The target is a TerD domain-containing protein from Erysipelotrichaceae.

Target sequence: MFLDLNKGMTLDLVKEDGQNLHKVDVGLAWDPANTGKDVDLDLSAFFLHRGRVLSLDDVMYYKASPAAACFRYAEYSGDSRDGSEADGDDPDEFIKVDLDRIPADIDRIAFVVTIYDALRSNQTFGVVRSLVKIEDGVKGKNLATYRLNTDNSVDTAFIIGELVRENRGWSFKGIAEGRDGDLNDLLRLYS

Starting minibinder sequence: QSEEARAFIRRYRARYGDTPEVREEAERKAGYRDRLRERMNDPDMPDGPDGLTLRQYWEKLKSQQ

All structures and effects on binding described here are computed rather than measured.

## Candidate 1: R15H

In the starting design, the first template, Arg15 of helix 1 rests against target Asp87. What does histidine do here?

Prediction: The swap is expected to reduce affinity, so the template stands. His15 only grazes target Ala86, and probably lacks the reach and positive charge that suit this acidic loop.

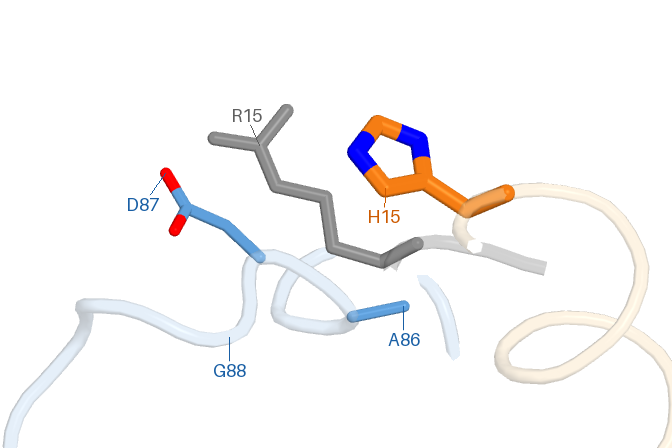
R15H beside target Ala86, Asp87 and Gly88, with the old side chain gray, the new one orange and target residues blue. Each close-up shows one of several predicted models, with close polar atoms joined by dashes; the discussion ignores those that don't recur across predictions.

## Candidate 2: P49D

Pro49, in the binder's loop between helices 2 and 3, lies against target Leu119 and Asp182. How does aspartate compare?

Prediction: It ranks better, and this candidate becomes the template. Asp49 still touches Leu119 and makes a backbone hydrogen bond to Asp182. Binder Tyr57 gains a hydrogen bond to target Arg188, while binder Tyr16 loses one to target Gly88. The new backbone bond may outweigh repulsion from nearby target Asp117 and Asp182.

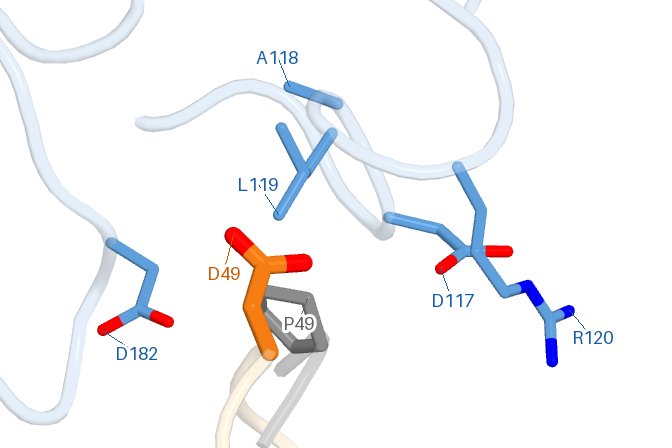
P49D with target Asp117, Leu119 and Asp182.

## Candidate 3: Y32N

Tyr32 in binder helix 2 contacts target Trp30 and Asp40 and hydrogen-bonds to target Glu93. What happens with the smaller asparagine?

Prediction: The swap is predicted to be tolerated, but is not adopted. Asn32 keeps the Trp30 contact and bonds to target Asp92 instead, while binder Met45 settles against target Tyr116. These gains may offset losing the ring.

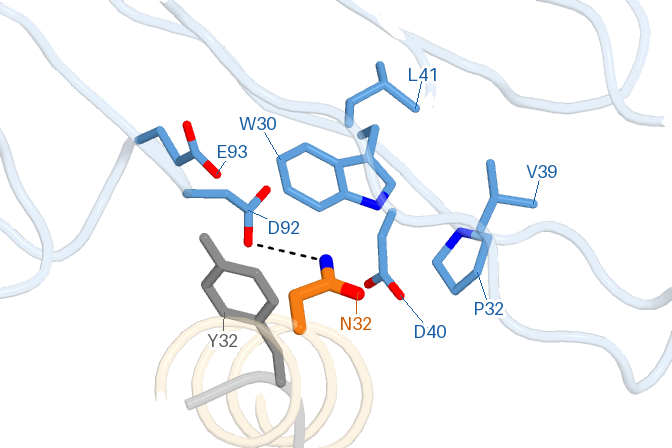
Y32N among target Trp30, Asp40, Asp92 and Glu93.

## Candidate 4: W58L

In binder helix 3, Trp58 covers target Val53, Leu54, Ser55, Leu56 and Leu187. How does leucine fare on this patch?

Prediction: It ranks about the same, and the template keeps tryptophan. Leu58 holds on to target Ser55, Leu56 and Leu187, with contacts both gained and lost elsewhere. A smaller hydrophobic side chain apparently covers enough of the patch.

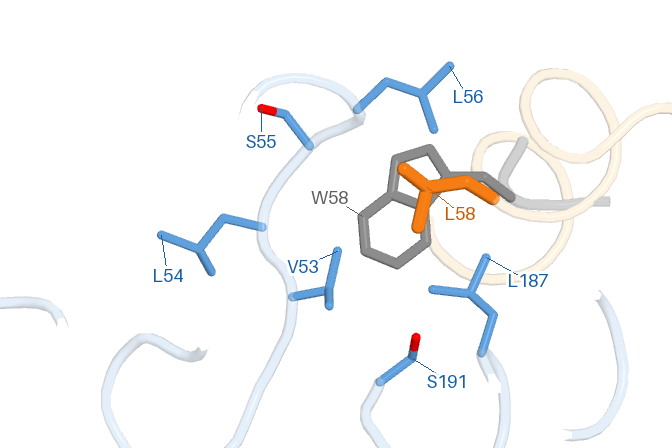
W58L against target Val53 through Leu56 and Leu187.

## Candidate 5: E25K

Glu25 in binder helix 2 has no stable contact in the template, though it lies near target Asp31 in the starting design. What follows from reversing its charge?

Prediction: This candidate is predicted to bind more tightly and becomes the template. Lys25 forms a salt bridge with Asp31, so the gain likely comes from placing a positive charge beside an acid.

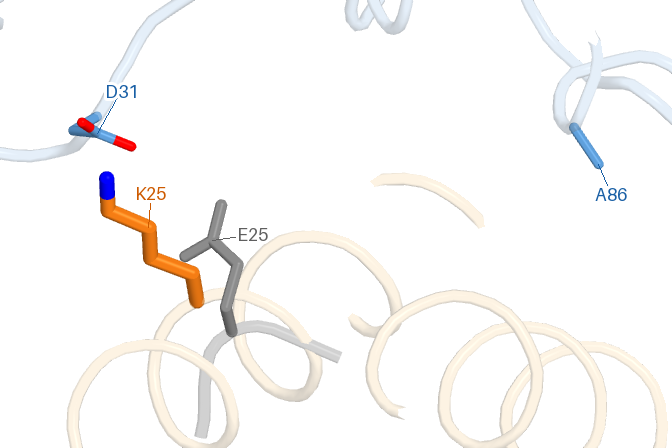
E25K near target Asp31 and Ala86.

## Candidate 6: R11N

Arg11 in binder helix 1 touches target Gly83 in the starting design but has no lasting contact in the current template. Does asparagine change anything?

Prediction: Affinity is expected to stay about level, and the swap is left out. Asn11 finds no regular partner either, suggesting that this side chain contributes little.

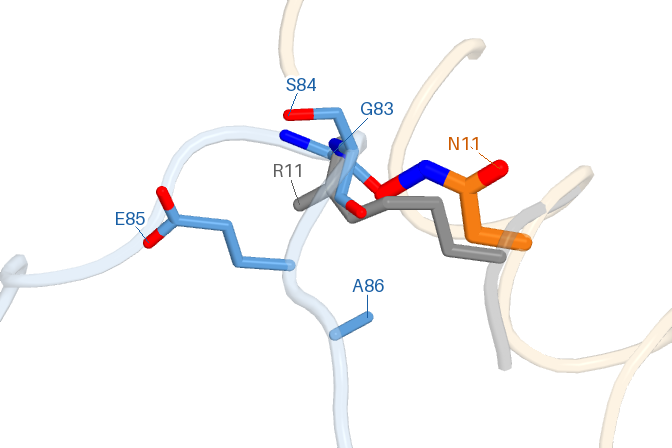
R11N beside target Gly83 through Ala86.

## Candidate 7: R13Y

Arg13, also in binder helix 1, makes no consistent contact with the target. What is the effect of an aromatic ring here?

Prediction: Tyrosine is expected neither to help nor to hurt, so the template is unchanged. Tyr13 also fails to engage the target, presumably because it sits too far away.

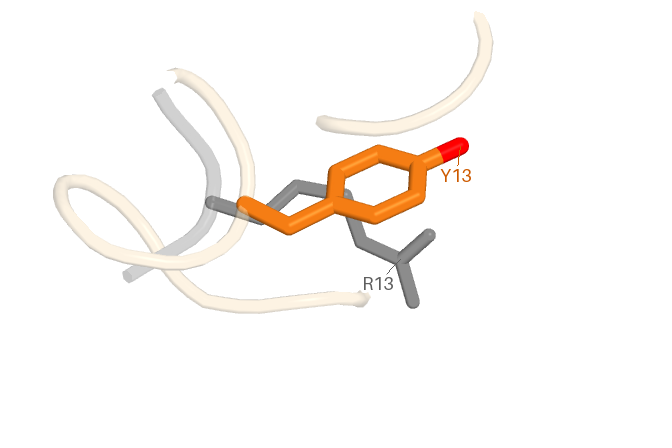
R13Y, with no target residue close enough to draw.

## Candidate 8: L54Y

The binder's Leu54, in helix 3, nestles among target Leu56, Tyr61, Leu183, Asn184 and Leu187. How does this site receive tyrosine?

Prediction: The swap is predicted to be severely damaging and is discarded. The candidate cannot be placed reliably on the target, so its contacts are unknown. Most likely, this largely hydrophobic pocket has no room for a longer, rigid side chain with a polar tip.

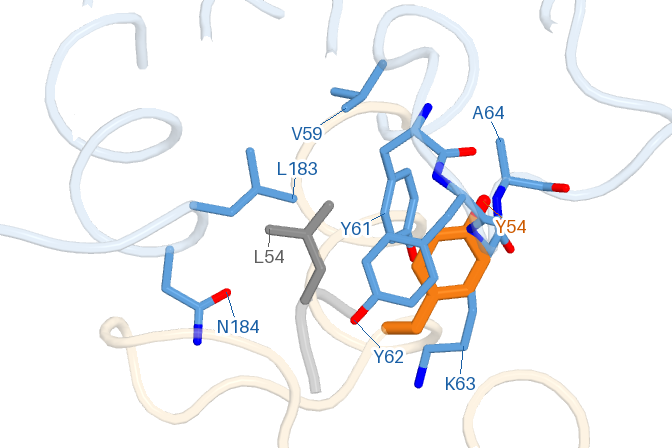
L54Y laid onto the template's pose, with target Val59, Tyr61, Leu183 and Asn184.

## Candidate 9: R39L

Arg39 in binder helix 2 forms a salt bridge with target Asp42 and leans on target Tyr62 and Tyr116. What does leucine do in its place?

Prediction: The candidate is predicted to bind more weakly, and arginine stays. Leu39 still touches both tyrosines but cannot pair with Asp42, which points to the lost salt bridge as the cause.

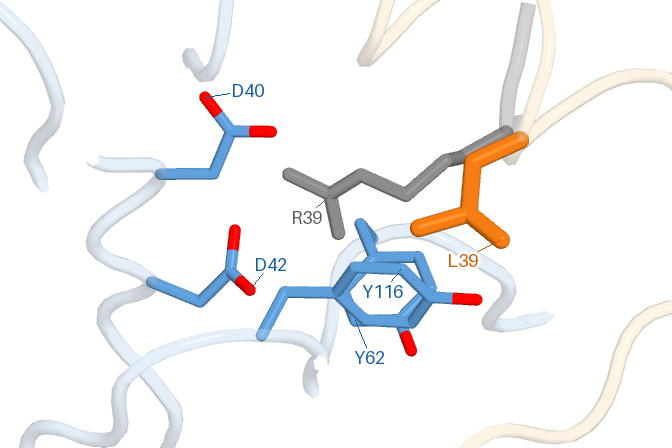
R39L with target Asp42, Tyr62 and Tyr116.

## Candidate 10: R37P

On the same binder helix, Arg37 makes a salt bridge to target Asp79. How does proline fare?

Prediction: Proline is expected to hurt and is not kept. Pro37 has no lasting target contact, and binder Pro46 loses its backbone hydrogen bond to target Tyr116. The missing salt bridge and proline's tendency to distort helices could both contribute, and this swap cannot separate them.

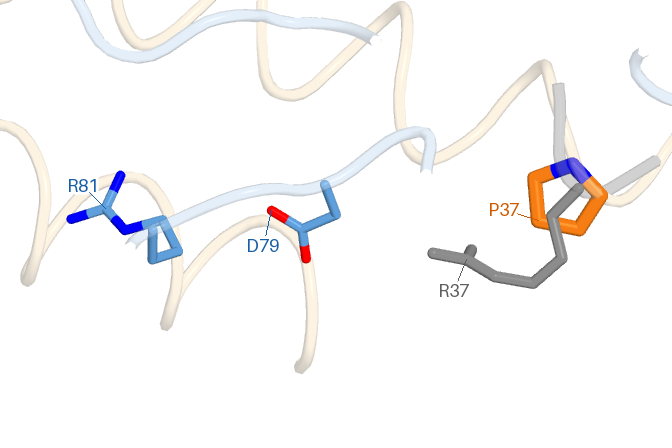
R37P near target Asp79 and Arg81.

## Candidate 11: R11P

Back in binder helix 1, Arg11 still lacks a stable partner on the target. What happens with proline at this position?

Prediction: It ranks about level with the template, which stays. Pro11 makes no persistent contact, though binder Lys29 now touches target Pro32. With asparagine also tolerated, the interface seems to depend little on this position.

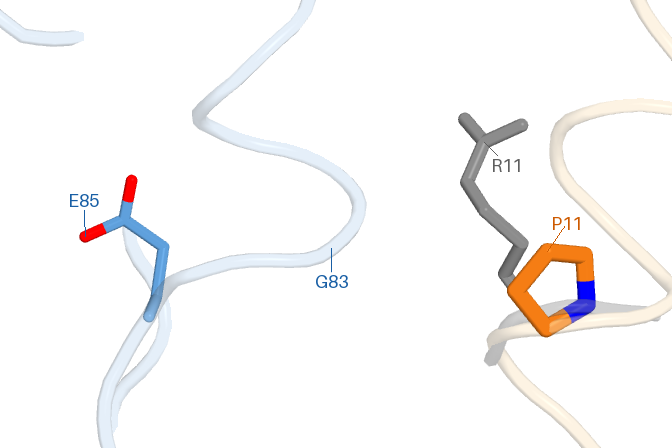
R11P beside target Gly83 and Glu85.

## Candidate 12: R33Q

Arg33 in binder helix 2 hydrogen-bonds to the backbone of target Ser80. How does neutral glutamine compare?

Prediction: Little change in affinity is expected, and the swap is not carried forward. Gln33 rests against target Asp79 instead. Binder Arg28 gains a hydrogen bond to the backbone of target Thr35, and binder Arg35 packs against target Asp40, perhaps compensating for the lost bond.

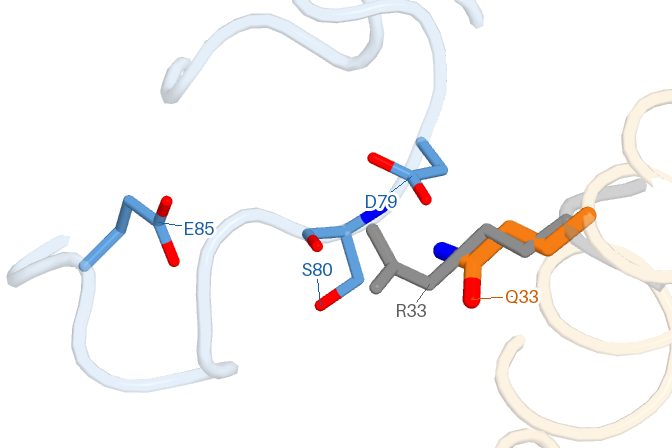
R33Q with target Asp79, Ser80 and Glu85.

## Candidate 13: M45Q

Met45, in the binder's loop, makes a backbone hydrogen bond to target Lys63. What does a polar side chain of similar length bring?

Prediction: Glutamine is predicted to be tolerated, with no clear advantage, so methionine remains. The backbone bond survives, and Gln45 adds a hydrogen bond to target Tyr116. That bond may do little more than replace one to water.

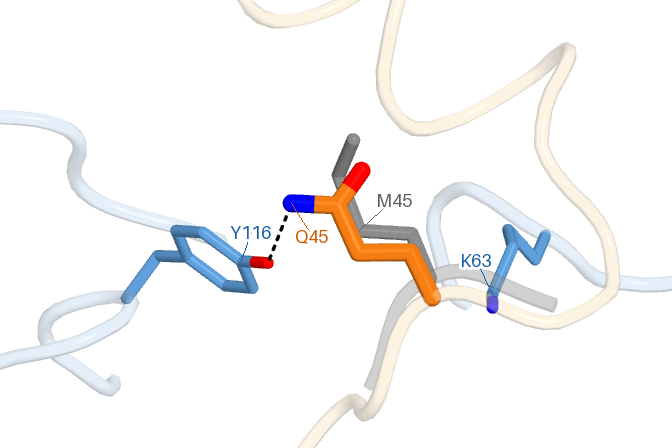
M45Q beside target Lys63 and Tyr116.

## Candidate 14: L36A

Leu36 in binder helix 2 sits against target Tyr62 and Gly78. What comes of trimming it to alanine?

Prediction: The candidate ranks worse and is set aside. Ala36 loses both contacts, probably because it is too short. Gains elsewhere, including a hydrogen bond from binder Tyr16 to the backbone of target Gly88, apparently do not make up for that.

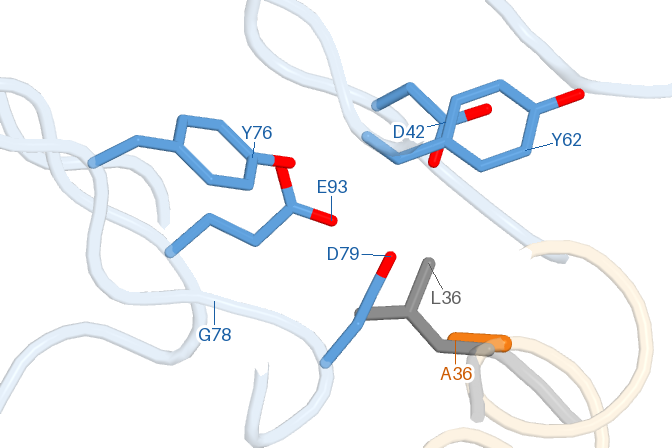
L36A among target Asp42, Tyr62, Gly78 and Glu93.

## Candidate 15: W58Y

Trp58 of binder helix 3 still spans target Val53 through Leu56 and Leu187. How does a different aromatic residue fare?

Prediction: Tyrosine is predicted to bind about as tightly, leaving the template as it is. Like leucine, Tyr58 contacts target Ser55, Leu56 and Leu187, and it also hydrogen-bonds to the backbone of target Leu54 and Ser55. The packing shared by all three side chains may be what matters.

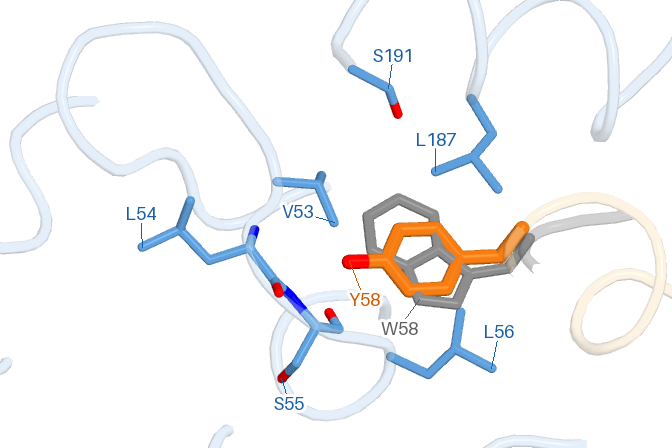
W58Y against target Leu54, Ser55, Leu56 and Leu187.

## Candidate 16: D47Q

Asp47, in the binder's loop, hydrogen-bonds to target Tyr62 and forms a salt bridge with target Lys63. What is the effect of glutamine?

Prediction: The swap is expected to reduce affinity sharply and is rejected. Gln47 keeps the bond to Tyr62 but loses the salt bridge. Nearby hydrogen bonds also shift: binder Met45 and Asp50 lose theirs to target Lys63 and Asn184, while binder Met40 and Gly48 gain backbone bonds to target Lys63 and Asp182. The short, charged aspartate probably anchors this loop.

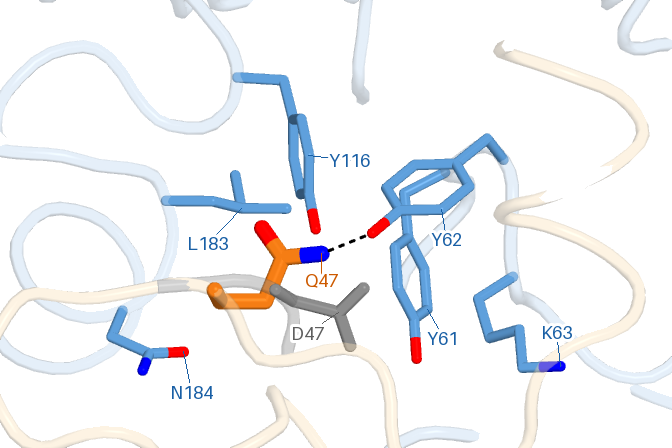
D47Q with target Tyr62, Lys63, Tyr116 and Asn184.

## Candidate 17: L36K

Leu36 of binder helix 2 meets target Tyr62 and Gly78 in the template. What happens when it becomes lysine?

Prediction: Lysine is predicted to be advantageous and enters the template. Lys36 preserves both contacts, forms salt bridges with target Asp42 and Glu93, and hydrogen-bonds to the backbone of target Leu41. Binder Lys29 and Tyr32 gain packing, though binder Arg35 loses its salt bridge to target Asp38. Together with the alanine result, this suggests that length supplies the packing while a positive tip engages the neighboring acids.

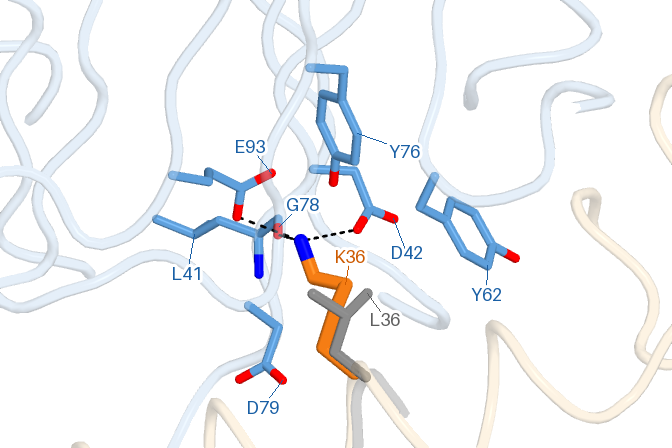
L36K among target Leu41, Asp42, Tyr62, Gly78 and Glu93.

## The resulting design

The best design carries E25K/L36K/P49D. It ranks far better than the starting design, and its interface is predicted with confidence.

Final sequence: QSEEARAFIRRYRARYGDTPEVREKAERKAGYRDRKRERMNDPDMPDGDDGLTLRQYWEKLKSQQ

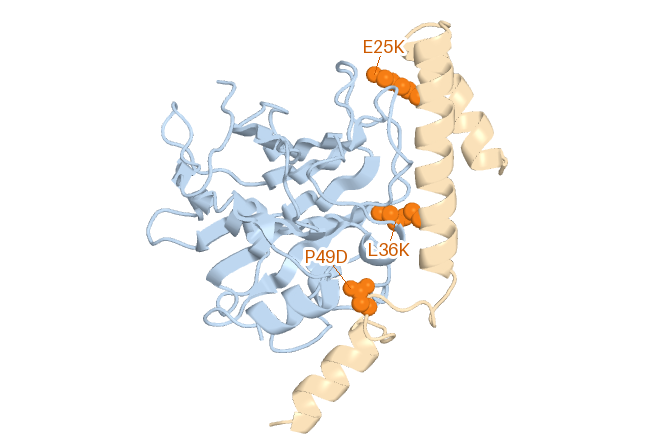
The whole final complex, with the target pale blue, the binder pale orange and the side chains of E25K/L36K/P49D as orange spheres.

## What this target wants from a binder

The predictions favor long, positive side chains facing the target's acidic surface. Binder Lys25 pairs with target Asp31, binder Lys36 with target Asp42 and Glu93, and binder Arg39 with target Asp42. Arginine is also preferred over histidine at binder position 15 and over proline at 37. In the binder's loop the favored charge reverses, with Asp47 meeting target Lys63. Aspartate also ranks above proline at binder position 49, possibly through its backbone rather than its charge.

On binder helix 3, the predictions favor leucine at 54 for the pocket around target Tyr61, Leu183 and Leu187, while 58 accepts tryptophan, tyrosine or leucine. Binder positions 11, 13, 32, 33 and 45 tolerate the swaps tried, with no clear gain.

The changes predicted to cost most are a bulky tyrosine at binder position 54 and a neutral glutamine at 47. Shortening the side chain at 36 to alanine and removing the charge at 39 are also best avoided.